A glutamate in an exposed loop marks this site on restriction endonuclease subunit S from Corynebacterium, represented here by a sequence that may be a single domain. The site is built mostly of loops, rich in acidic residues and interrupted by a short hydrophobic stretch. The binder is a nanobody. All structures and effects on binding are computed, and none is measured.

Target sequence: MPVVDSSIWQEFVIGDLFEVKTSRTYAVRELEEITVGDEETINYVVRTKFNNGIKYRVHNTNELVVCPAGTISFGAENSVFFYQDEDYVVGRDVAYVDTQHLSRKVCLFLTAVLNTLTNRYSYD

Starting nanobody sequence: QVQLVESGGGLVQAGGTLKLSCAASGSISGLIRMAWYRQAPGKQRELVASINSRDSTKYADSVKGRFTISKDNAENTLYLRMNSLKPEDTAVYYCKARVIYSSDTYVYWGQGTQVTVSS

A model of the two together, with the target as the first chain:
């Protein structure tokens, strides 16, 4: 029996090779988008395939539960993997691969590989 | 728990240079970001500079080009080199650390170090 359903394969294989982690998720209404000022800010990463997954920046309050820089974010089934250079908070159904122990070059290579595998299994 | 101890503050004339240090100790394996904040009398605490585990840095507009944040991972110490100091830089400078442990995020503050810039 083939191991591969693309969504199940992604979670199963990634979990076998790398630690996949989740964090507290935030809806848009729980966050304040930055318009001006010197306030501390943080990226809000969602399931979009654009802008490295970033919807916009928000106020980085001390109460936010954040995902660490140096990790690879991804969303639910058929989502795109993004390497995150900065700390971030996540929207619904976004998780990350904990790559904090790997160099930036290795993370970028891994991100490209993961996206290639997802595209192969997502084509009709 | 994380402990943060700042040092290197003092009195300096305008145009001078200071280097602040913040030594981090305790349960620091999940440390993901460190920052310098400052608070002048009667004002709110404001971000000065931050650095993450990948050496990505950010600066307040008022200090860009004059201040440099850096860290020494072997000594678990955060630095702020402050050049071309101005009287408006006078404040208590605080070290902040953000740590992830068991999928939760924790914030720790140091007790602060005074920087006074005279005219």
């Amino acid at each position: 029996m083939p191991v591969v359903d693309s969504s199940i394969w992604q979670e199963f294989v990634i979990g076998d090779l790398f630690e996949v982690k989740t964090s507290r998720t935030y809806a848009v209404r729980e966050l304040e988008e930055i318009t001006v000022g010197d306030e501390e800010t943080i990226n809000y990463v969602v399931r979009t395939k654009f802008n490295n997954g970033i919807k916009y920046r928000v106020h980085n309050t001390n109460e936010l539960v954040v995902c660490p820089a140096g990790t690879i974010s991804f969303g639910a089934e058929n989502s795109v993997f993004f390497y995150q250079d900065e700390d971030y908070v996540v929207g619904r159904d976004v998780a990350y691969v904990d790559t904090q122990h790997l160099s930036r070059k290795v993370c970028l290579f891994l991100t490209a590989v993961l996206n290639t595998l997802t595209n192969r299994y997502s084509y009709d | 728990q994380v402990q943060l101890v700042e040092s290197g503050g003092g009195l300096v004339q305008a145009g001078g240079t200071l280097k602040l240090s913040c030594a981090a100790s305790g349960s620091i394996s999940g440390l993901i970001r460190m920052a310098w904040y400052r608070q002048a009398p009667g004002k709110q605490r404001e971000l000065v500079a931050s650095i993450n585990s990948r050496d990505s840095t950010k600066y307040a507009d008022s200090v860009k080009g004059r201040f440099t944040i850096s860290k020494d991972n072997a000594e678990n110490t955060l630095y702020l080199r402050m050049n071309s100091l101005k009287p408006e830089d006078t404040a208590v400078y605080y070290c902040k650390a953000r740590v992830i442990y068991s999928s939760d995020t924790y914030v720790y503050w140091g007790q602060g170090t005074q920087v006074t810039v005279s005219s």

Numbering runs sequentially along each chain and follows no antibody scheme. In the starting model, that glutamate, target E40, forms salt bridges with binder R33 and K96, accepts a hydrogen bond from Y37 and lies against L47. Binder I32 and I100 cover target P68, while R54 and R98 hydrogen-bond to the target backbone. Each variant is built on the best design so far, called the reference, and compared with it.

With the starting design as the baseline, R33T greatly raises predicted affinity for the target. This CDR1 position gives up its salt bridge with target E40 and instead hydrogen-bonds to target D87. Since binder K96 already pairs with E40, the arginine may be dispensable, and a short hydroxyl-bearing side chain may fit the space more easily. R33T enters the reference.

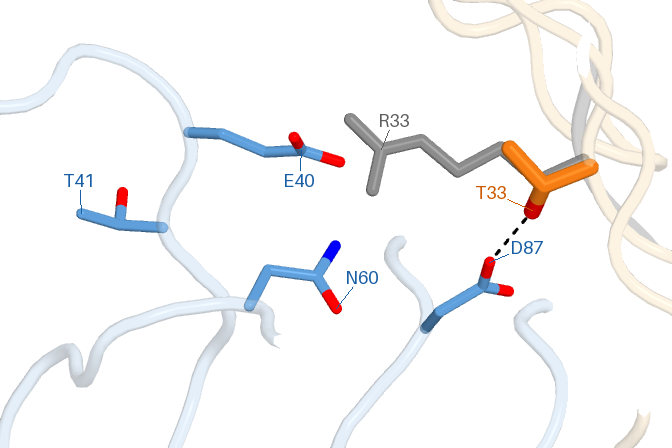
R33T near target E40, T41, N60 and D87, with the old side chain in gray, the new one in orange and target residues in blue. These views use one predicted model apiece and draw its polar contacts as dashes; only those that persist from model to model count as bonds in the text.

Taken on its own, N52K appears in the model to disfavor binding strongly. In the reference, this CDR2 asparagine hydrogen-bonds to the backbone of target D85; with lysine, the nanobody cannot be placed reliably. A positive charge might seem suited to the acidic stretch from target D85 to D87, but lysine is probably too long to replace the compact amide. N52 stays.

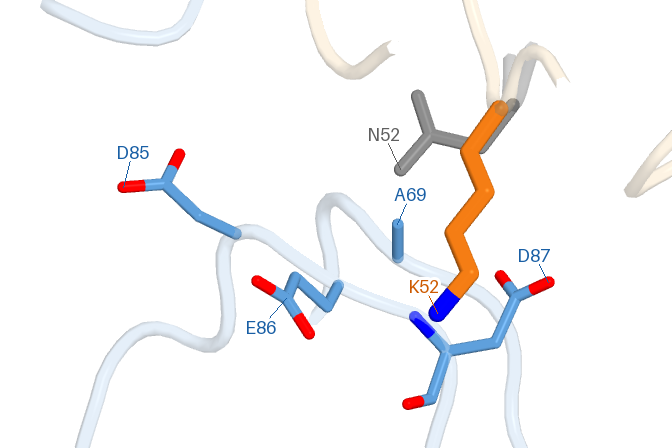
N52K laid onto the earlier design's pose, beside target A69, D85, E86 and D87.

For the I32K variant, the predicted strength of binding shrinks sharply. The CDR1 isoleucine rests against target P68, whereas the lysine variant has no well-defined binding mode. A proline ring offers nothing to compensate a charge, so the likely cost is a polar group at a hydrophobic contact. The change is dropped.

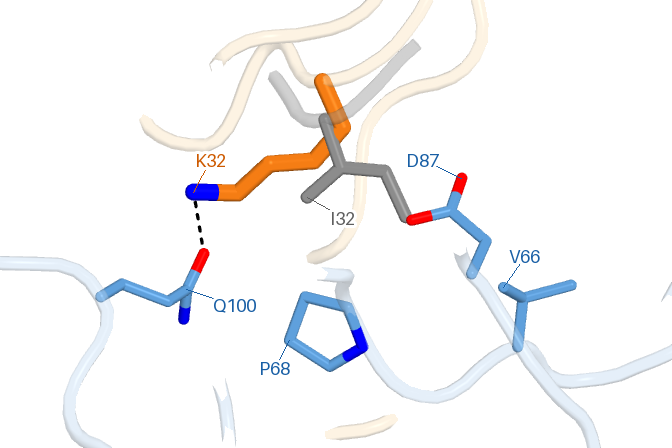
I32K with target V66, P68, D87 and Q100.

With I100M, the modelled hold of the binder on the target tightens. The CDR3 isoleucine contacts target V66 and P68, and methionine keeps only P68. Nearby, binder T105 shifts its packing from target V65 to V66 and gains a hydrogen bond to the backbone of target L64. Removing the branch next to the main chain may let CDR3 settle more closely along this segment. I100M is carried forward.

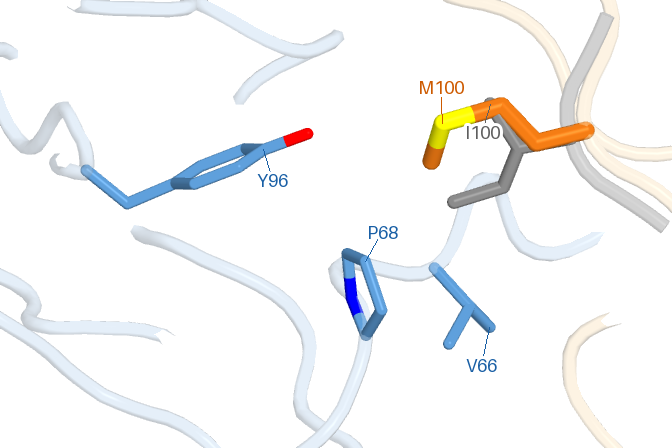
I100M with target V66, P68 and Y96.

Relative to the updated reference, V107P greatly lowers predicted affinity. Proline lies against target N62 just as the CDR3 valine does. Elsewhere, binder T105 loses its hydrogen bond to the target L64 backbone, and binder S103 gains one to the backbone of target T22. Proline restricts the main chain and lacks an amide hydrogen, so it plausibly distorts the loop even while preserving the local contact. V107 is retained.

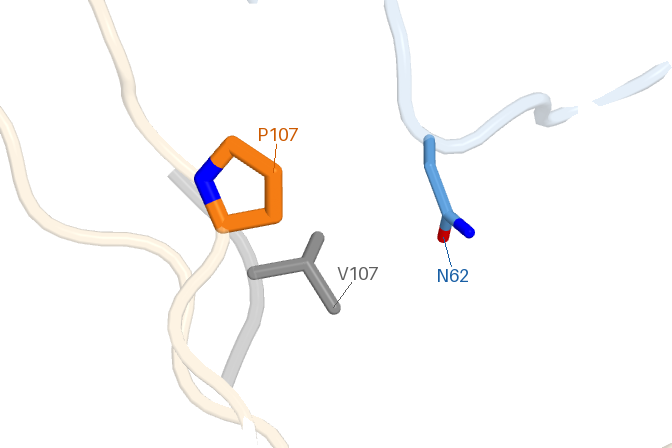
V107P beside target N62.

By itself, M100L is computed to be roughly binding-neutral. Leucine and methionine both sit on target P68. Unlike isoleucine, neither branches next to the main chain, which is consistent with that feature mattering more than the sulfur. The reference keeps M100.

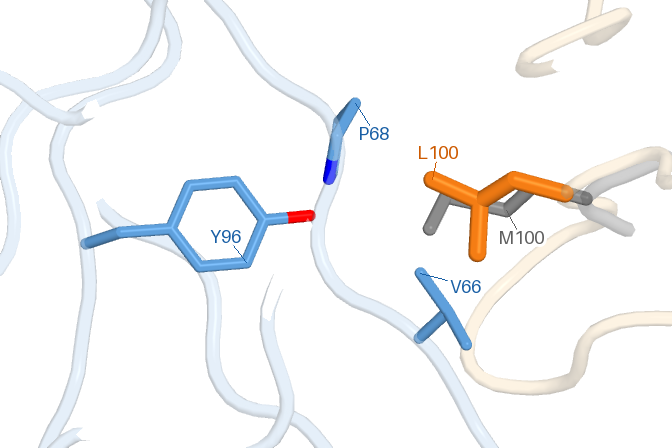
M100L with target V66, P68 and Y96.

For R98T, the expected strength of binding falls steeply. This CDR3 arginine hydrogen-bonds to target N60 and to the backbone of T61 and L64, and also lies along target V66. The threonine variant yields no trustworthy model of the complex. Threonine probably lacks the reach and the array of donors needed to span this loop, and R98 remains.

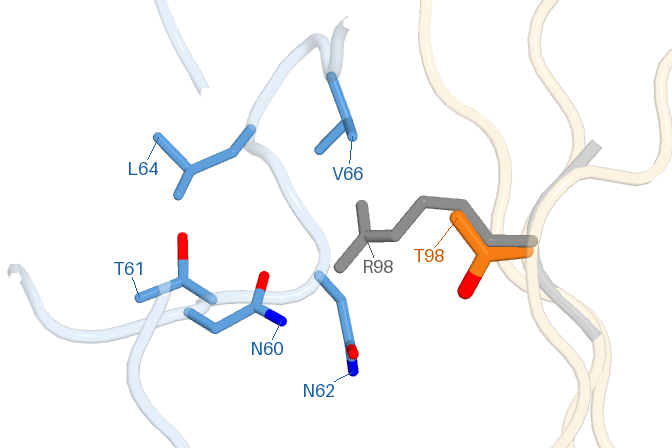
R98T laid onto the earlier design's pose, with target N60, T61, N62, L64 and V66.

With R54L and V107S together, the predicted hold on the target loosens greatly. In the reference, R54 of CDR2 lies against target A69, G70 and Q100 and hydrogen-bonds to the backbone of G70, T99 and L102, while binder V107 contacts target N62. The variant has no dependable placement. Leucine cannot make the arginine's hydrogen bonds, and serine offers less packing surface than valine, but the two effects cannot be separated. Neither change is kept.

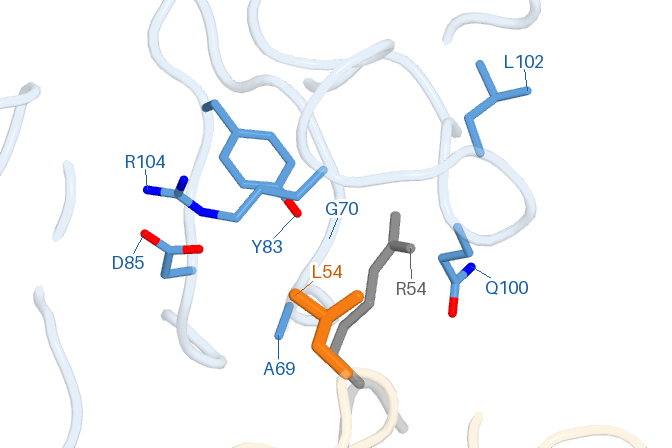
R54L with target A69, G70, Y83, D85, Q100, L102 and R104.

Against the reference, S103A keeps predicted affinity near baseline. Serine and alanine at this CDR3 position both only graze target T22, S23 and V65, suggesting that the hydroxyl contributes little. The serine stays.

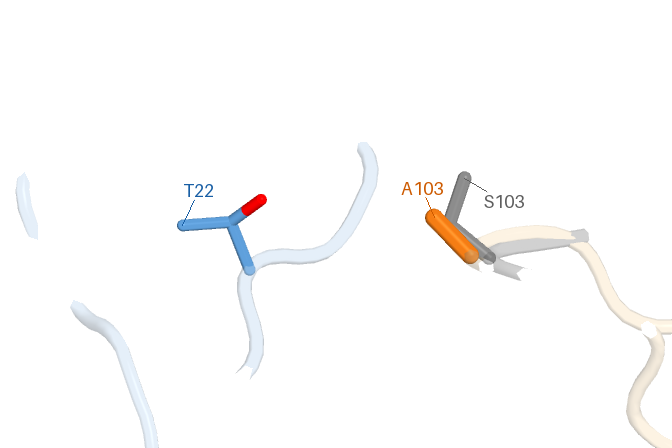
S103A near target T22.

In isolation, D104H is predicted to disfavor binding strongly. The CDR3 aspartate only brushes target V65, and histidine makes no persistent contact with the target. The neighboring binder T105, however, loses its hydrogen bond to the backbone of target V66. So slight a direct contact does not explain the size of the loss; the aspartate may instead help shape the loop that presents T105. D104 is retained.

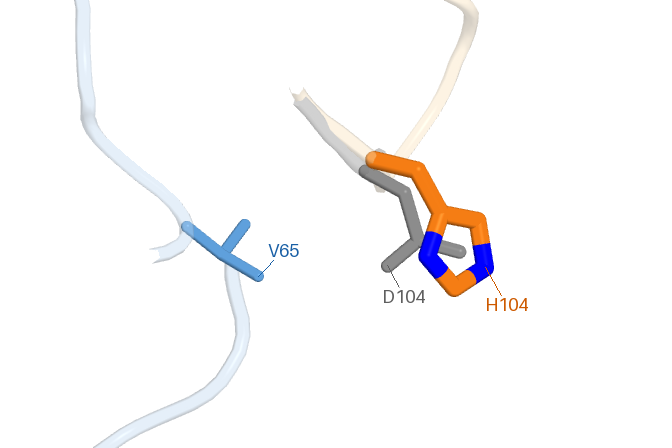
D104H near target V65.

For the S103T variant, the computed strength of binding persists at about the same level. Threonine, like serine, skims target T22, S23 and V65, and its extra methyl group apparently finds nothing to fill. The reference is unchanged.

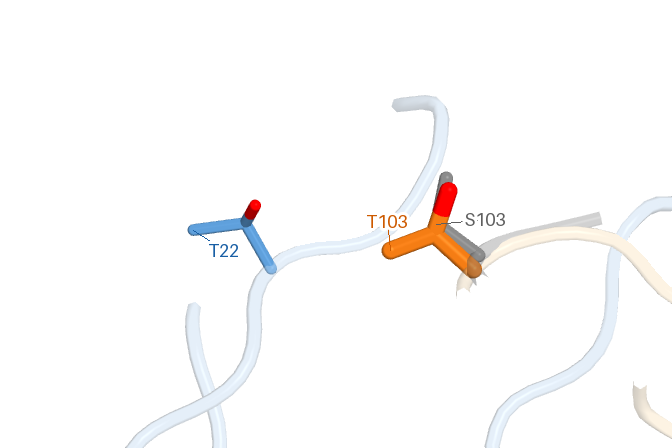
S103T near target T22.

With I32M and K58Q together, the binder's predicted hold tightens. Methionine keeps the contact with target P68 and extends it to V66, adding hydrophobic coverage without the charge that lysine brings to this position. In CDR2, K58 forms a salt bridge with target E86 but also sits near the like-charged target R57. Glutamine removes both the attraction and the repulsion, and only lightly touches target E39, E40, T41 and R57. Binder R54 also gains a hydrogen bond to the backbone of target Q100. Either change, or both, could account for the gain, and both enter the reference.

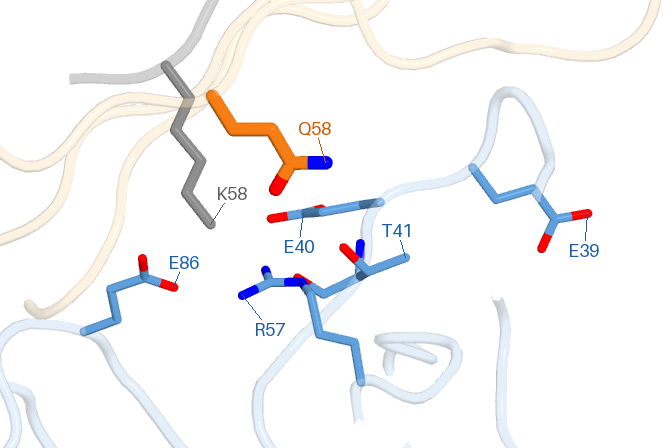
K58Q with target E39, E40, T41, R57 and E86.

Measured against this reference in the model, the pair R98V and V107S greatly lowers predicted affinity. Binder R98 normally ties together target N60, T61, L64 and V66, and V107 rests on target N62; the variant settles into no reliable arrangement. The result resembles R98T, so losing the arginine may be enough, although the share of V107S remains unknown. Both changes are discarded.

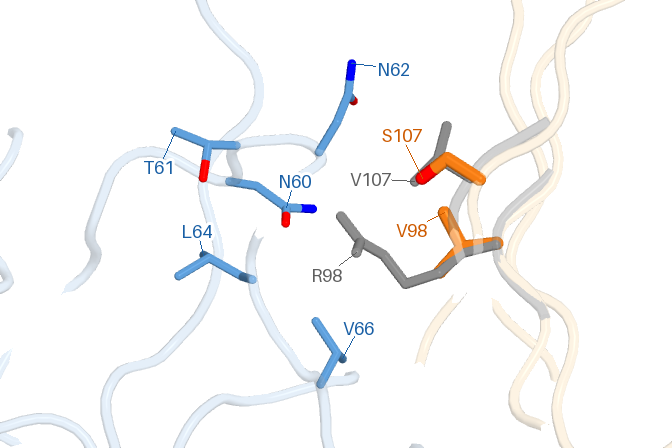
R98V and V107S laid onto the earlier design's pose, with target N60, T61, N62, L64 and V66.

Taken alone, N52Y appears to disfavor modelled binding. Tyrosine trades the hydrogen bond to the target D85 backbone for one to the backbone of target T41, and binder R54 gains a hydrogen bond to target Y83. These new contacts do not make up for the change. As with lysine, a larger side chain seems less suited to this position than asparagine, which stays.

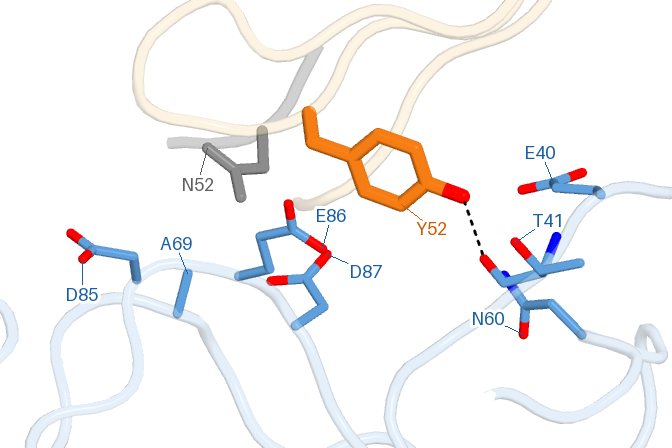
N52Y with target E40, T41, N60, A69, D85, E86 and D87.

For S103K, the predicted strength of binding holds roughly steady. Where serine only grazes target T22 and V65, lysine reaches far enough to hydrogen-bond to T22. A bond made by a flexible side chain at the rim probably gains little over contact with water. The change is not adopted.

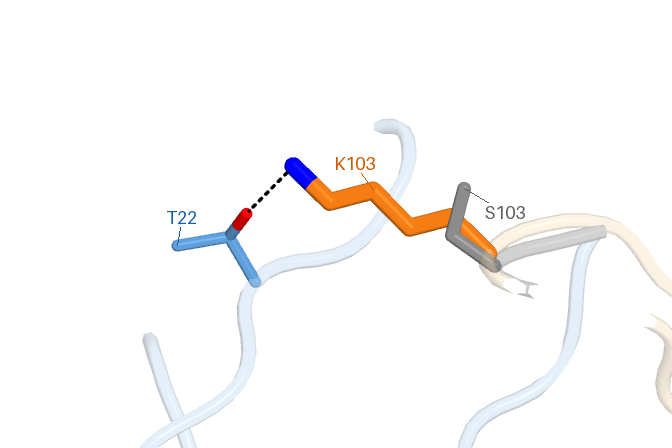
S103K near target T22.

The best design overall carries I32M, R33T, K58Q and I100M. It is predicted to bind far better than the starting nanobody, and its interface is modelled with confidence.

Final nanobody sequence: QVQLVESGGGLVQAGGTLKLSCAASGSISGLMTMAWYRQAPGKQRELVASINSRDSTQYADSVKGRFTISKDNAENTLYLRMNSLKPEDTAVYYCKARVMYSSDTYVYWGQGTQVTVSS

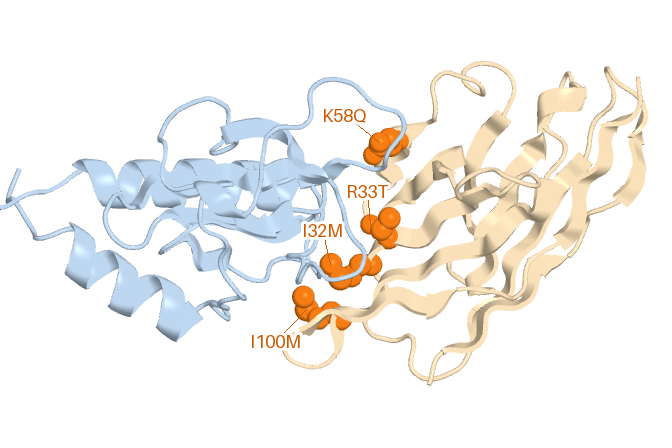
The whole final complex, with the target in pale blue, the binder in pale orange and the side chains that differ from the start as orange spheres.

For this target, the predictions favor uncharged hydrophobic side chains over V66 and P68: methionine at binder position 32, and methionine or leucine at 100. The acidic surface is best met with compact polar residues, binder T33 at target D87 and binder N52 at the target D85 backbone. Binder Y37, L47 and K96 surround target E40 in the final model, though they are untested. Long hydrogen-bond donors serve the target's exposed backbone, clearly at binder R98 and probably at R54, which is changed only as part of a pair. Neutral glutamine at binder position 58 is compatible with nearby target R57.

The predictions also favor keeping binder D104 and V107, which seem to support T105 against the target backbone at L64 and V66, whereas binder position 103 accepts serine, alanine, threonine or lysine. They argue against lysine at binder position 32, arginine at 33, large residues at 52, short ones at 98, histidine at 104 and proline at 107. Despite the acidity of the site, adding positive charge brings no predicted benefit at any position tried.